Binder design against a GIN domain-containing protein from Flavobacterium

The target is the auto-transporter adhesin head GIN domain-containing protein from Flavobacterium, and the binder is a minibinder of 63 residues.

Target: MDTSNLKNKTIFLFILILMGCKREYTCKEYVLSYNYTSLQIERINENEIKNLRFFVKRNDSIINKGHLEVIEKLSKNRTLVKFKFFKVDTIYKTDTIYLNLKNASHYITGTEEVCVETTVGAPFIKVYKIDGVEFTEGEGFLKN

Starting binder: GPEFFYNRVGKILIYKLDGKIIGAVLVDKSNYEDVLKLVKKKIPDPKDAKEFLKRFKEIKAKL

In silico complex, binder last:
Amino acid sequence: MDTSNLKNKTIFLFILILMGCKREYTCKEYVLSYNYTSLQIERINENEIKNLRFFVKRNDSIINKGHLEVIEKLSKNRTLVKFKFFKVDTIYKTDTIYLNLKNASHYITGTEEVCVETTVGAPFIKVYKIDGVEFTEGEGFLKN
Amino acid sequence: GPEFFYNRVGKILIYKLDGKIIGAVLVDKSNYEDVLKLVKKKIPDPKDAKEFLKRFKEIKAKL
């Protein structure tokens, strides 16, 4: 083919682009945006949630703070909430989020995204540890 | 043991086996045929596969 080298390079580049798009789904050890990450809280009302503040330690320094917003009251004793940070909401696996409720204190570590094959191109699921116990996002709950 | 968890914020149905996440679907963005393919590939136990598909249909119908 008189133009075979250009044609072959174009086909090869197109194949690499398609393969590259699929390979862009890489697992990371941190969550780039932790805003809207969810968890449940036992025995708490909306006013108590609005008054809560959490803080984040990184290398023994407080580097961020925020509040919780109600998503949904799931039952009489369980409320689903989400994080809202005051500053940049990137959280690393080794960061610790502290939450002090009225009747209990909790800490969250081990935040990461887990790669899972899905039906569409959103393969990442957030996981975290509450007081050392691993949960998927939204499954975890804070006793109060 | 097998666990099925629906994340309401992300609209993602998750299948776990022995604490490991094995498969997941974005419920609002997936049709039944795509989910069936994933389930056949990722969920070896037929009872768990049937339960996953049942929950997918129930959740999608409410969206």

The site on the target combines strand and loop residues. I71, L80, V114, V120, F124 and I125 give it greasy patches, T118, T119 and T136 add hydroxyl groups, and N35 to S38 form a polar loop. Charge is mixed: E72, E137 and E139 are acidic, while K82 and K126 are basic. The binder presents three strands and a helix. Its starting version has no predicted placement on the target that can be trusted, so its contacts cannot be described. Structures and gains or losses in binding alike are a model's predictions; none of them has been observed in an experiment.

The first candidate carries F5T/N7D/P44K: two changes on the binder's first strand and one in a loop. F5T/N7D/P44K versus the current lead, here the starting binder: the candidate is predicted to bind weaker. Phenylalanine gives way to a small hydroxyl side chain, asparagine to an acid, and proline to a lysine. Neither version has a dependable pose, so the contacts cannot explain the drop. The starting binder remains the lead.

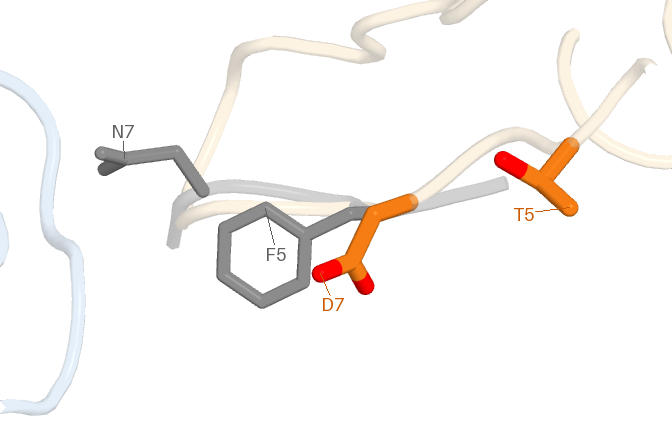
F5T and N7D, with the old binder laid onto the new pose; the old side chains are gray, the new ones orange and the target's residues blue, though none is close enough to be drawn. Throughout, dashed lines are the polar contacts of just the one model drawn; a bond that most other predictions lack is treated as absent in the text.

The second candidate, F5T/N7D/I12H, also starts from the original binder and places a histidine on the second strand. Binding-wise, it is predicted to be greatly improved. A clear pose now appears. Binder T5 rests against target G138 and E139. D7 hydrogen-bonds to T37 and S38, including the backbone of S38, although it also sits near the like-charged E137. H12 lies against I125 and hydrogen-bonds to E137. The polar histidine probably helps, since F5T/N7D without it did not give a clear pose, but P44K also differs between the two candidates. All three changes are carried forward.

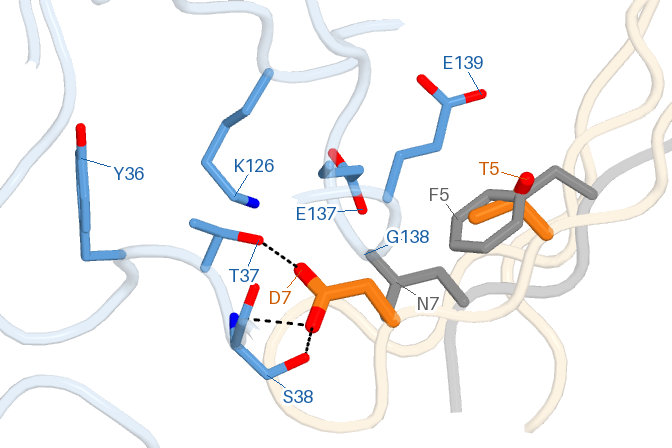
N7D and F5T beside target residues Y36, T37, S38, K126, E137, G138 and E139.

The third candidate is D7H/V25P/K29E/D34P. Its predicted binding to the target moves sharply downward. In the current lead, D7 holds T37 and S38, V25 and D34 both rest on T119, and K29 only grazes V120. None of these contacts can be relied on in the candidate. One plausible reason is V25P: proline has no backbone N-H to offer, which can disturb a strand. The other changes may matter as much. The lead stays as it is.

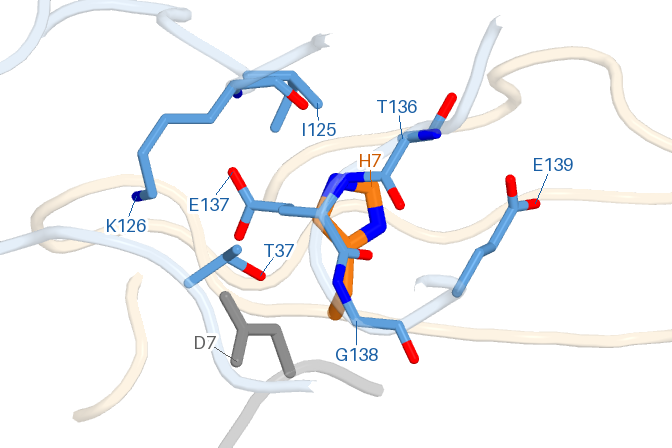
D7H laid onto the earlier design's pose, with target residues T37, I125, K126, T136, E137, G138 and E139.

The fourth candidate joins H12I on the second strand to L38E on the helix. H12I/L38E versus the current lead: the candidate is predicted to bind much weaker. H12 gives up its hydrogen bond to E137, which isoleucine's side chain cannot form. L38 had been lying against E117, T118 and T119, and glutamate puts a negative charge near the acidic E117. Repulsion there is a possible cause, but the two changes are not separated. Neither is kept.

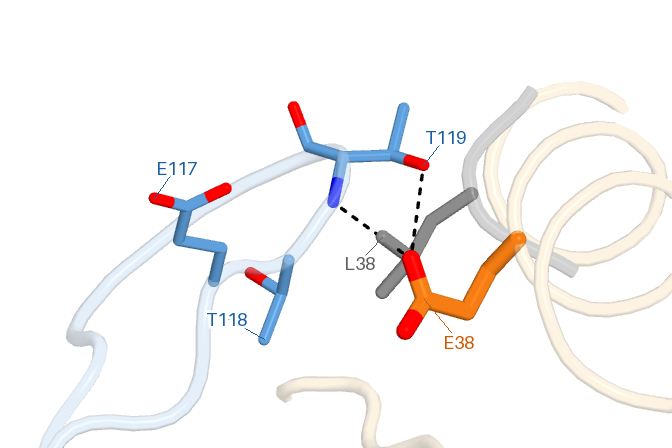
L38E beside target residues E117, T118 and T119.

The fifth candidate is D7L/K42Y. Binding-wise, it is predicted to be severely impaired. Before the changes, D7 makes its hydrogen bonds to T37 and S38, and K42, on the helix, forms a salt bridge with E117. Leucine's side chain can make no hydrogen bond and tyrosine carries no positive charge, so both polar anchors are lost together. That may be why the predicted complex loses its definition, though the share of each change is unknown. The lead is unchanged.

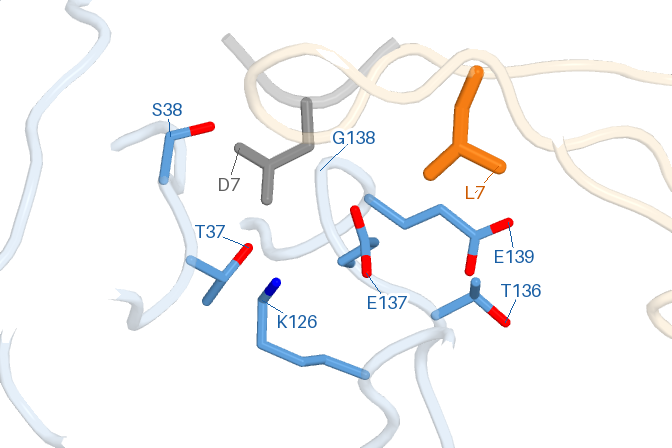
D7L laid onto the earlier design's pose, with target residues T37, S38, K126, T136, E137, G138 and E139.

The sixth candidate, R8P/H12I/L26D/D34E, spans a loop, two strands and the helix. Its predicted binding again goes steeply downward. In the lead, R8 covers I71 and pairs with the acidic E72, H12 bonds to E137, L26 rests on V120, and D34 touches T119. Proline cannot replace arginine's positive charge, which is a likely part of the loss. H12I is present in a failing combination for the second time, but again with company. The lead keeps its original residues at all four positions.

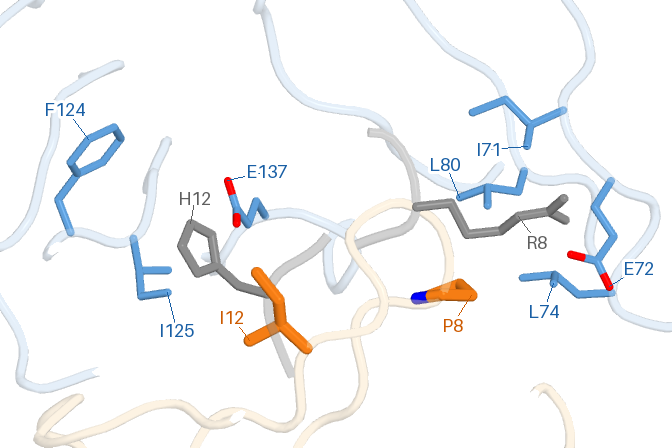
H12I and R8P beside target residues I71, E72, L74, L80, F124, I125 and E137.

The seventh candidate carries E3P/G10Q/G23L/L26D. E3P/G10Q/G23L/L26D versus the current lead: the candidate is predicted to bind tighter. E3 had sat near the like-charged E139, and its proline replacement makes no lasting contact. Q10 reaches Y36 as well as K126 and E137, though lightly. L23 grazes E117, and D26 trades the contact with V120 for a slight one with T118. Elsewhere, R8 gains L80 and K42 settles against E117, while D7 loses its bond to S38. Removing a negative charge near E139 may help, but no single change can be credited. All four go forward, which also shows that L26D is tolerable in this setting.

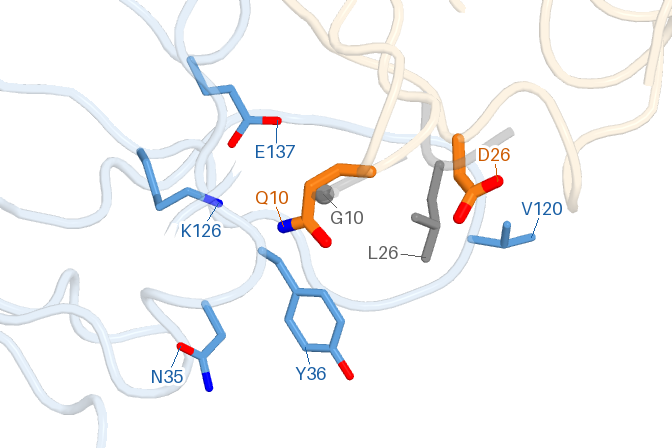
G10Q and L26D beside target residues N35, Y36, V120, K126 and E137.

The eighth candidate is D7E/R8G/K16N/K41I. Binding-wise, it is predicted to be severely impaired. The lead's R8 pairs with E72 and covers L74 and L80, K16 pairs with E139 and hydrogen-bonds to T136, and K41 pairs with E117. Three positive side chains facing acids are thus replaced by uncharged ones, a reasonable explanation for the collapse. D7E keeps the negative charge but lengthens the side chain, and its own effect is hidden. None of the changes is retained.

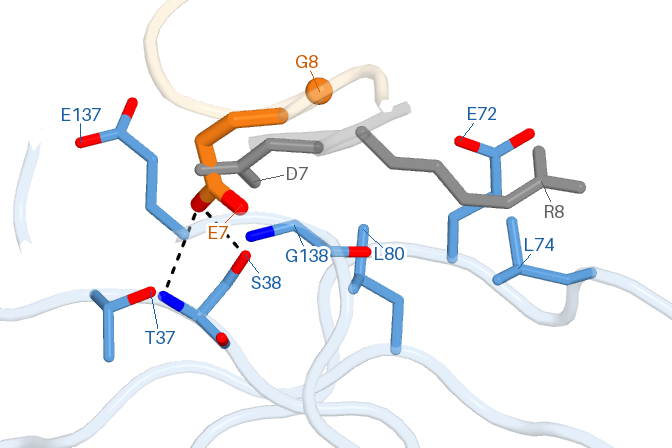
D7E and R8G beside target residues T37, S38, E72, L74, L80, E137 and G138.

The ninth candidate combines P3V, A24S and N31T. Its predicted binding to the target falls far below the lead's. A24, on the third strand, lies against I125 and uses its backbone to bond with E117 and T118. P3 and N31 have no lasting contact with the target. Serine is only slightly larger than alanine and adds a hydroxyl, so the size of the loss is surprising, and the contacts do not explain it. The lead continues with P3, A24 and N31.

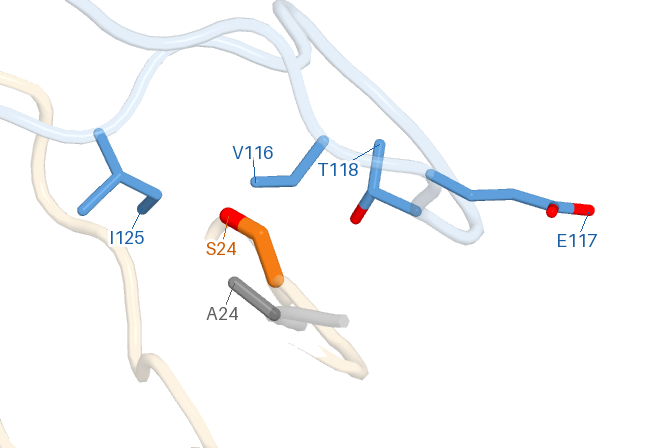
A24S laid onto the earlier design's pose, with target residues V116, E117, T118 and I125.

The tenth candidate keeps the A24S/N31T pair from that attempt and adds K42D on the helix. A24S/N31T/K42D versus the current lead: much weaker binding is predicted. K42 had rested against E117 and paired with its charge, whereas aspartate is itself acidic. A24 had again been held through backbone bonds to E117 and T118. No dependable contacts remain to show which change does the damage, so the cause stays open. The lead is not replaced.

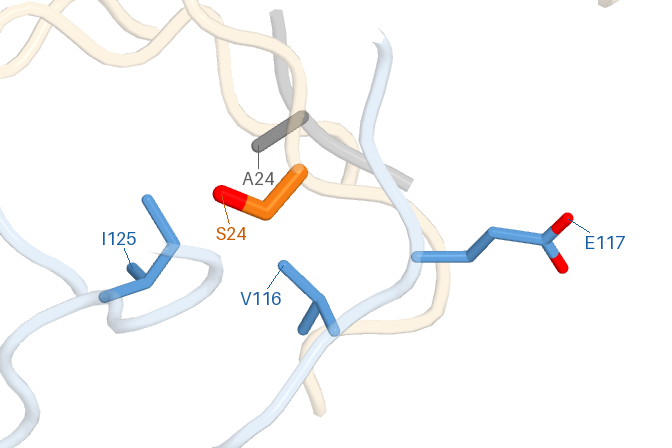
A24S laid onto the earlier design's pose, with target residues V116, E117 and I125.

The eleventh candidate is Y6D/D7K/K41L. Binding-wise, it is predicted to be badly impaired. Y6 had only brushed G138, D7 sat against E137 and G138, and K41 paired with E117. On charge alone, D7K looks helpful, since lysine is opposite in sign to E137, yet the candidate fails. Loss of K41's positive charge opposite E117 could contribute. The three changes cannot be told apart, and all are dropped.

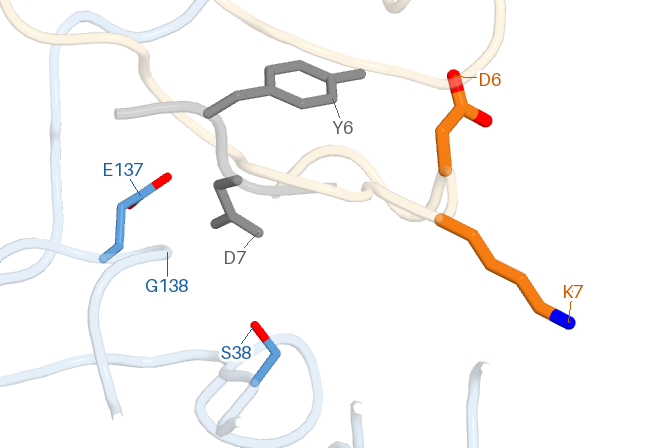
D7K and Y6D laid onto the earlier design's pose, with target residues S38, E137 and G138.

The twelfth candidate brings A24S and K42D together with L38Q. Its binding to the target is predicted to move upward. The pose shifts, and the backbone of S24 now pairs with T118 and V120, while its side chain bonds to T119 and to the backbone of A122. Q38 rests on V120 and D42 on T118, so the old salt bridge from position 42 is not essential here. D7 regains its bonds to T37 and S38, at the cost of T5's bond to E139 and some packing by R8 and I14. Serine's added hydroxyl is a likely contributor, though the three changes arrive together. All three are carried forward. Since A24S and K42D are accepted here, N31T becomes the suspect in the previous A24S failures, without proof.

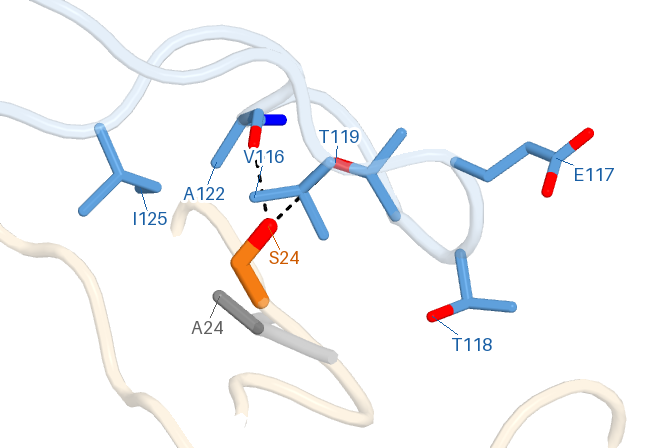
A24S beside target residues V116, E117, T118, T119, A122 and I125.

The thirteenth candidate is D7E/I14L/L23W/S24L. D7E/I14L/L23W/S24L versus the current lead: binding is predicted to be far weaker. S24 had been bonding to T119 and A122 through its side chain, which leucine's cannot do. I14 had lain against I125 and E137, and L23 had only skimmed T118 and T119. Losing the serine hydroxyl is one plausible cause among several. The lead retains all four of its residues.

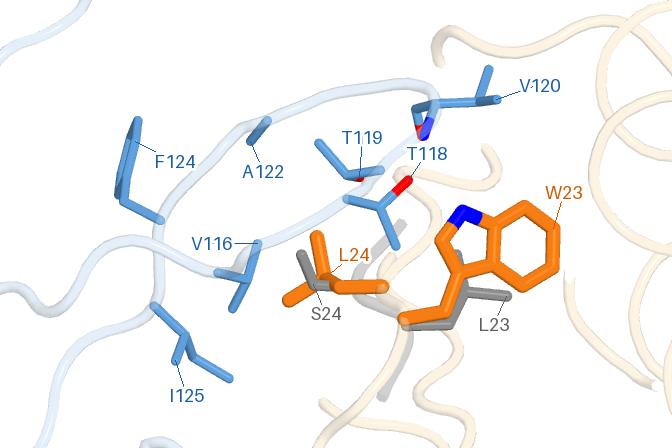
S24L and L23W beside target residues V116, T118, T119, V120, A122, F124 and I125.

The fourteenth candidate has just two changes, D7E and I21K. Binding-wise, it is predicted to be heavily impaired. I21, on the third strand, lies against E24, V116 and I125. Lysine puts a charge where the isoleucine met the greasy V116 and I125, a probable cost even with the acidic E24 nearby. D7E again accompanies a failure: glutamate has the same charge as aspartate but is longer, and this position may not tolerate the extra length. The pair is not taken up.

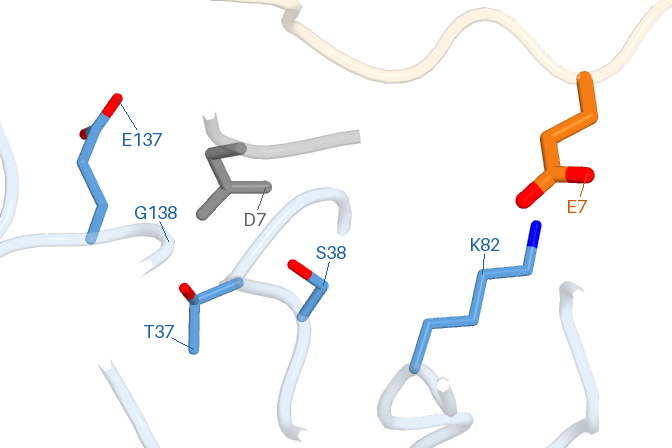
D7E laid onto the earlier design's pose, with target residues T37, S38, K82, E137 and G138.

The fifteenth candidate, V25A/S30A, trims one strand residue and one loop residue. Its predicted binding to the target shows no clear movement in either direction. V25 had rested on V120, and the smaller alanine only grazes V120 and A122. S30 had bonded to the backbone of V120 through its side chain; A30 keeps contact with V120 but has no hydroxyl for that bond. These contacts appear to add little, or their losses are offset elsewhere. The lead keeps V25 and S30.

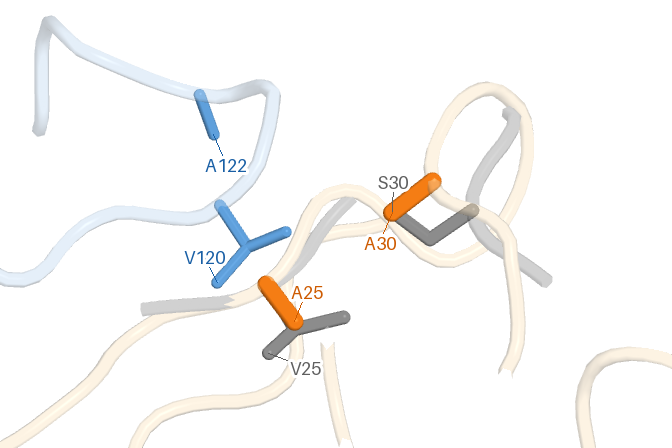
V25A and S30A beside target residues V120 and A122.

The sixteenth candidate is D7N/V9I/I21L. D7N/V9I/I21L versus the current lead: much weaker binding is predicted. V9 had been fitted against N35, T37, S38 and K82, and I21 against E24, V116 and I125. Both replacements remain greasy and differ little in size. Asparagine can still hydrogen-bond but lacks aspartate's charge, so that charge may matter at position 7. The contacts do not settle the question, and the lead stands.

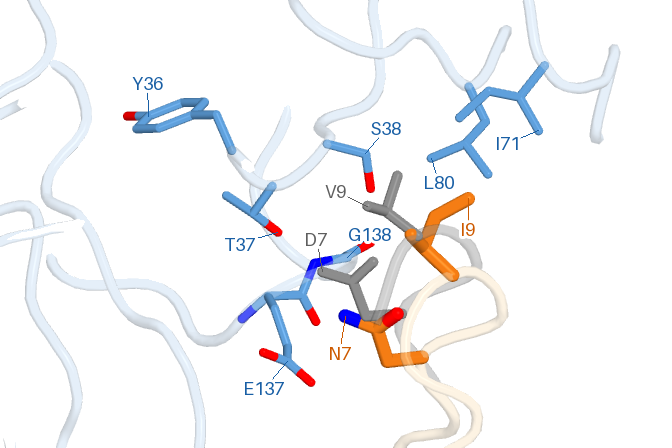
V9I and D7N beside target residues Y36, T37, S38, I71, L80, E137 and G138.

The seventeenth candidate is P3V/P44K. Binding-wise, it is predicted to be improved. V3 gains only a faint touch on E139, and position 44 has no lasting contact before or after. K16 even gives up some packing on T136. The interface contacts therefore do not explain the gain. Both changes are carried forward, although each had earlier belonged to a failing combination.

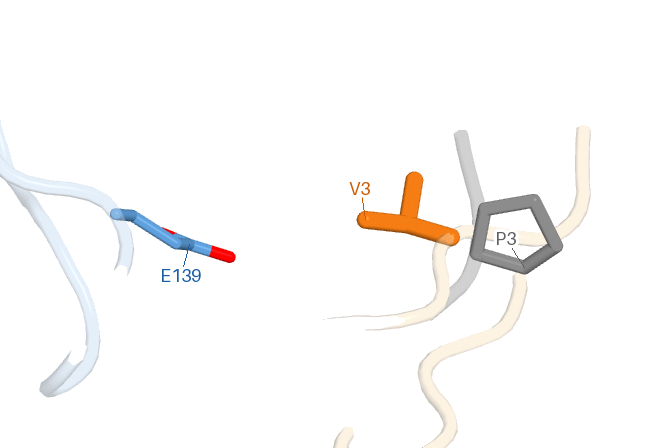
P3V beside target residue E139.

The eighteenth candidate is D7F/D42Y. Its predicted binding to the target drops steeply. D7 had bonded to T37 and S38, and D42 had rested on T118. Phenylalanine is bulky and its side chain cannot form those hydrogen bonds, which probably hurts. Tyrosine at position 42 is part of a failure for the second time, both times beside a greasy residue at position 7, so its own effect is unclear. The lead is not displaced.

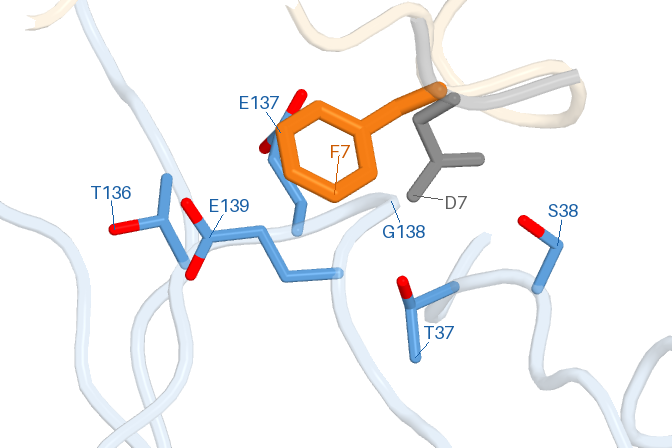
D7F laid onto the earlier design's pose, with target residues T37, S38, T136, E137, G138 and E139.

The overall best is therefore the P3V/P44K candidate, predicted to bind far better than the starting binder and with a confidently predicted interface.

Final binder: GPVFTYDRVQKHLIYKLDGKIILSVDVDKSNYEDVLKQVKKDIKDPKDAKEFLKRFKEIKAKL

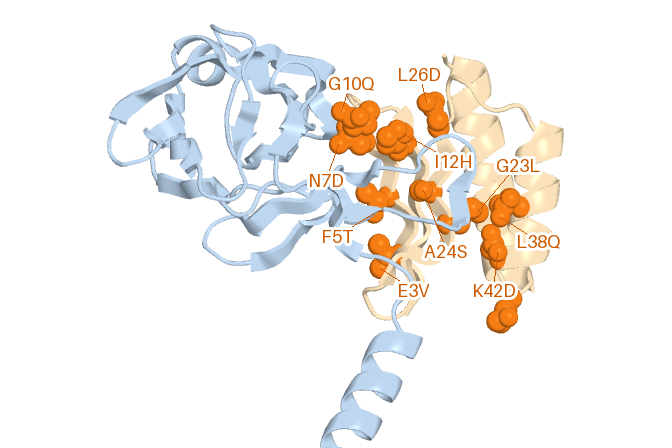
The whole final complex, with the target in pale blue, the binder in pale orange and the side chains that differ from the start as orange spheres.

Taken together, the predictions favor a binder that meets this target's polar loop and acidic residues with matched side chains, and its greasy strand residues with compact hydrophobic ones. At position 7 they favor aspartate, bonded to T37 and S38. Histidine, leucine, glutamate, lysine, asparagine and phenylalanine all appear there only in losing candidates, though never alone. At position 12, histidine bonded to E137 looks better than isoleucine, again without an isolated test.

Positive charge suits position 8, where arginine meets E72, and position 16, where lysine meets E139. K41 may serve the same purpose near E117, but position 42 accepts aspartate once the pose has shifted. On the third strand, serine at position 24 offers bonds to T119 and A122, while isoleucine at position 21 covers V116 and I125. V9 fills a similar role beside N35, T37, S38 and K82. Positions 25 and 30 look more forgiving, since trimming both together changes little.

The predictions advise against removing the positive charges that face acids, putting a charge at position 21, or replacing the serine at 24 with a greasy residue. Proline within the third strand and threonine at position 31 are also best treated with caution. Each of these warnings comes from combined changes, so each is a lead for single-change tests rather than a settled rule.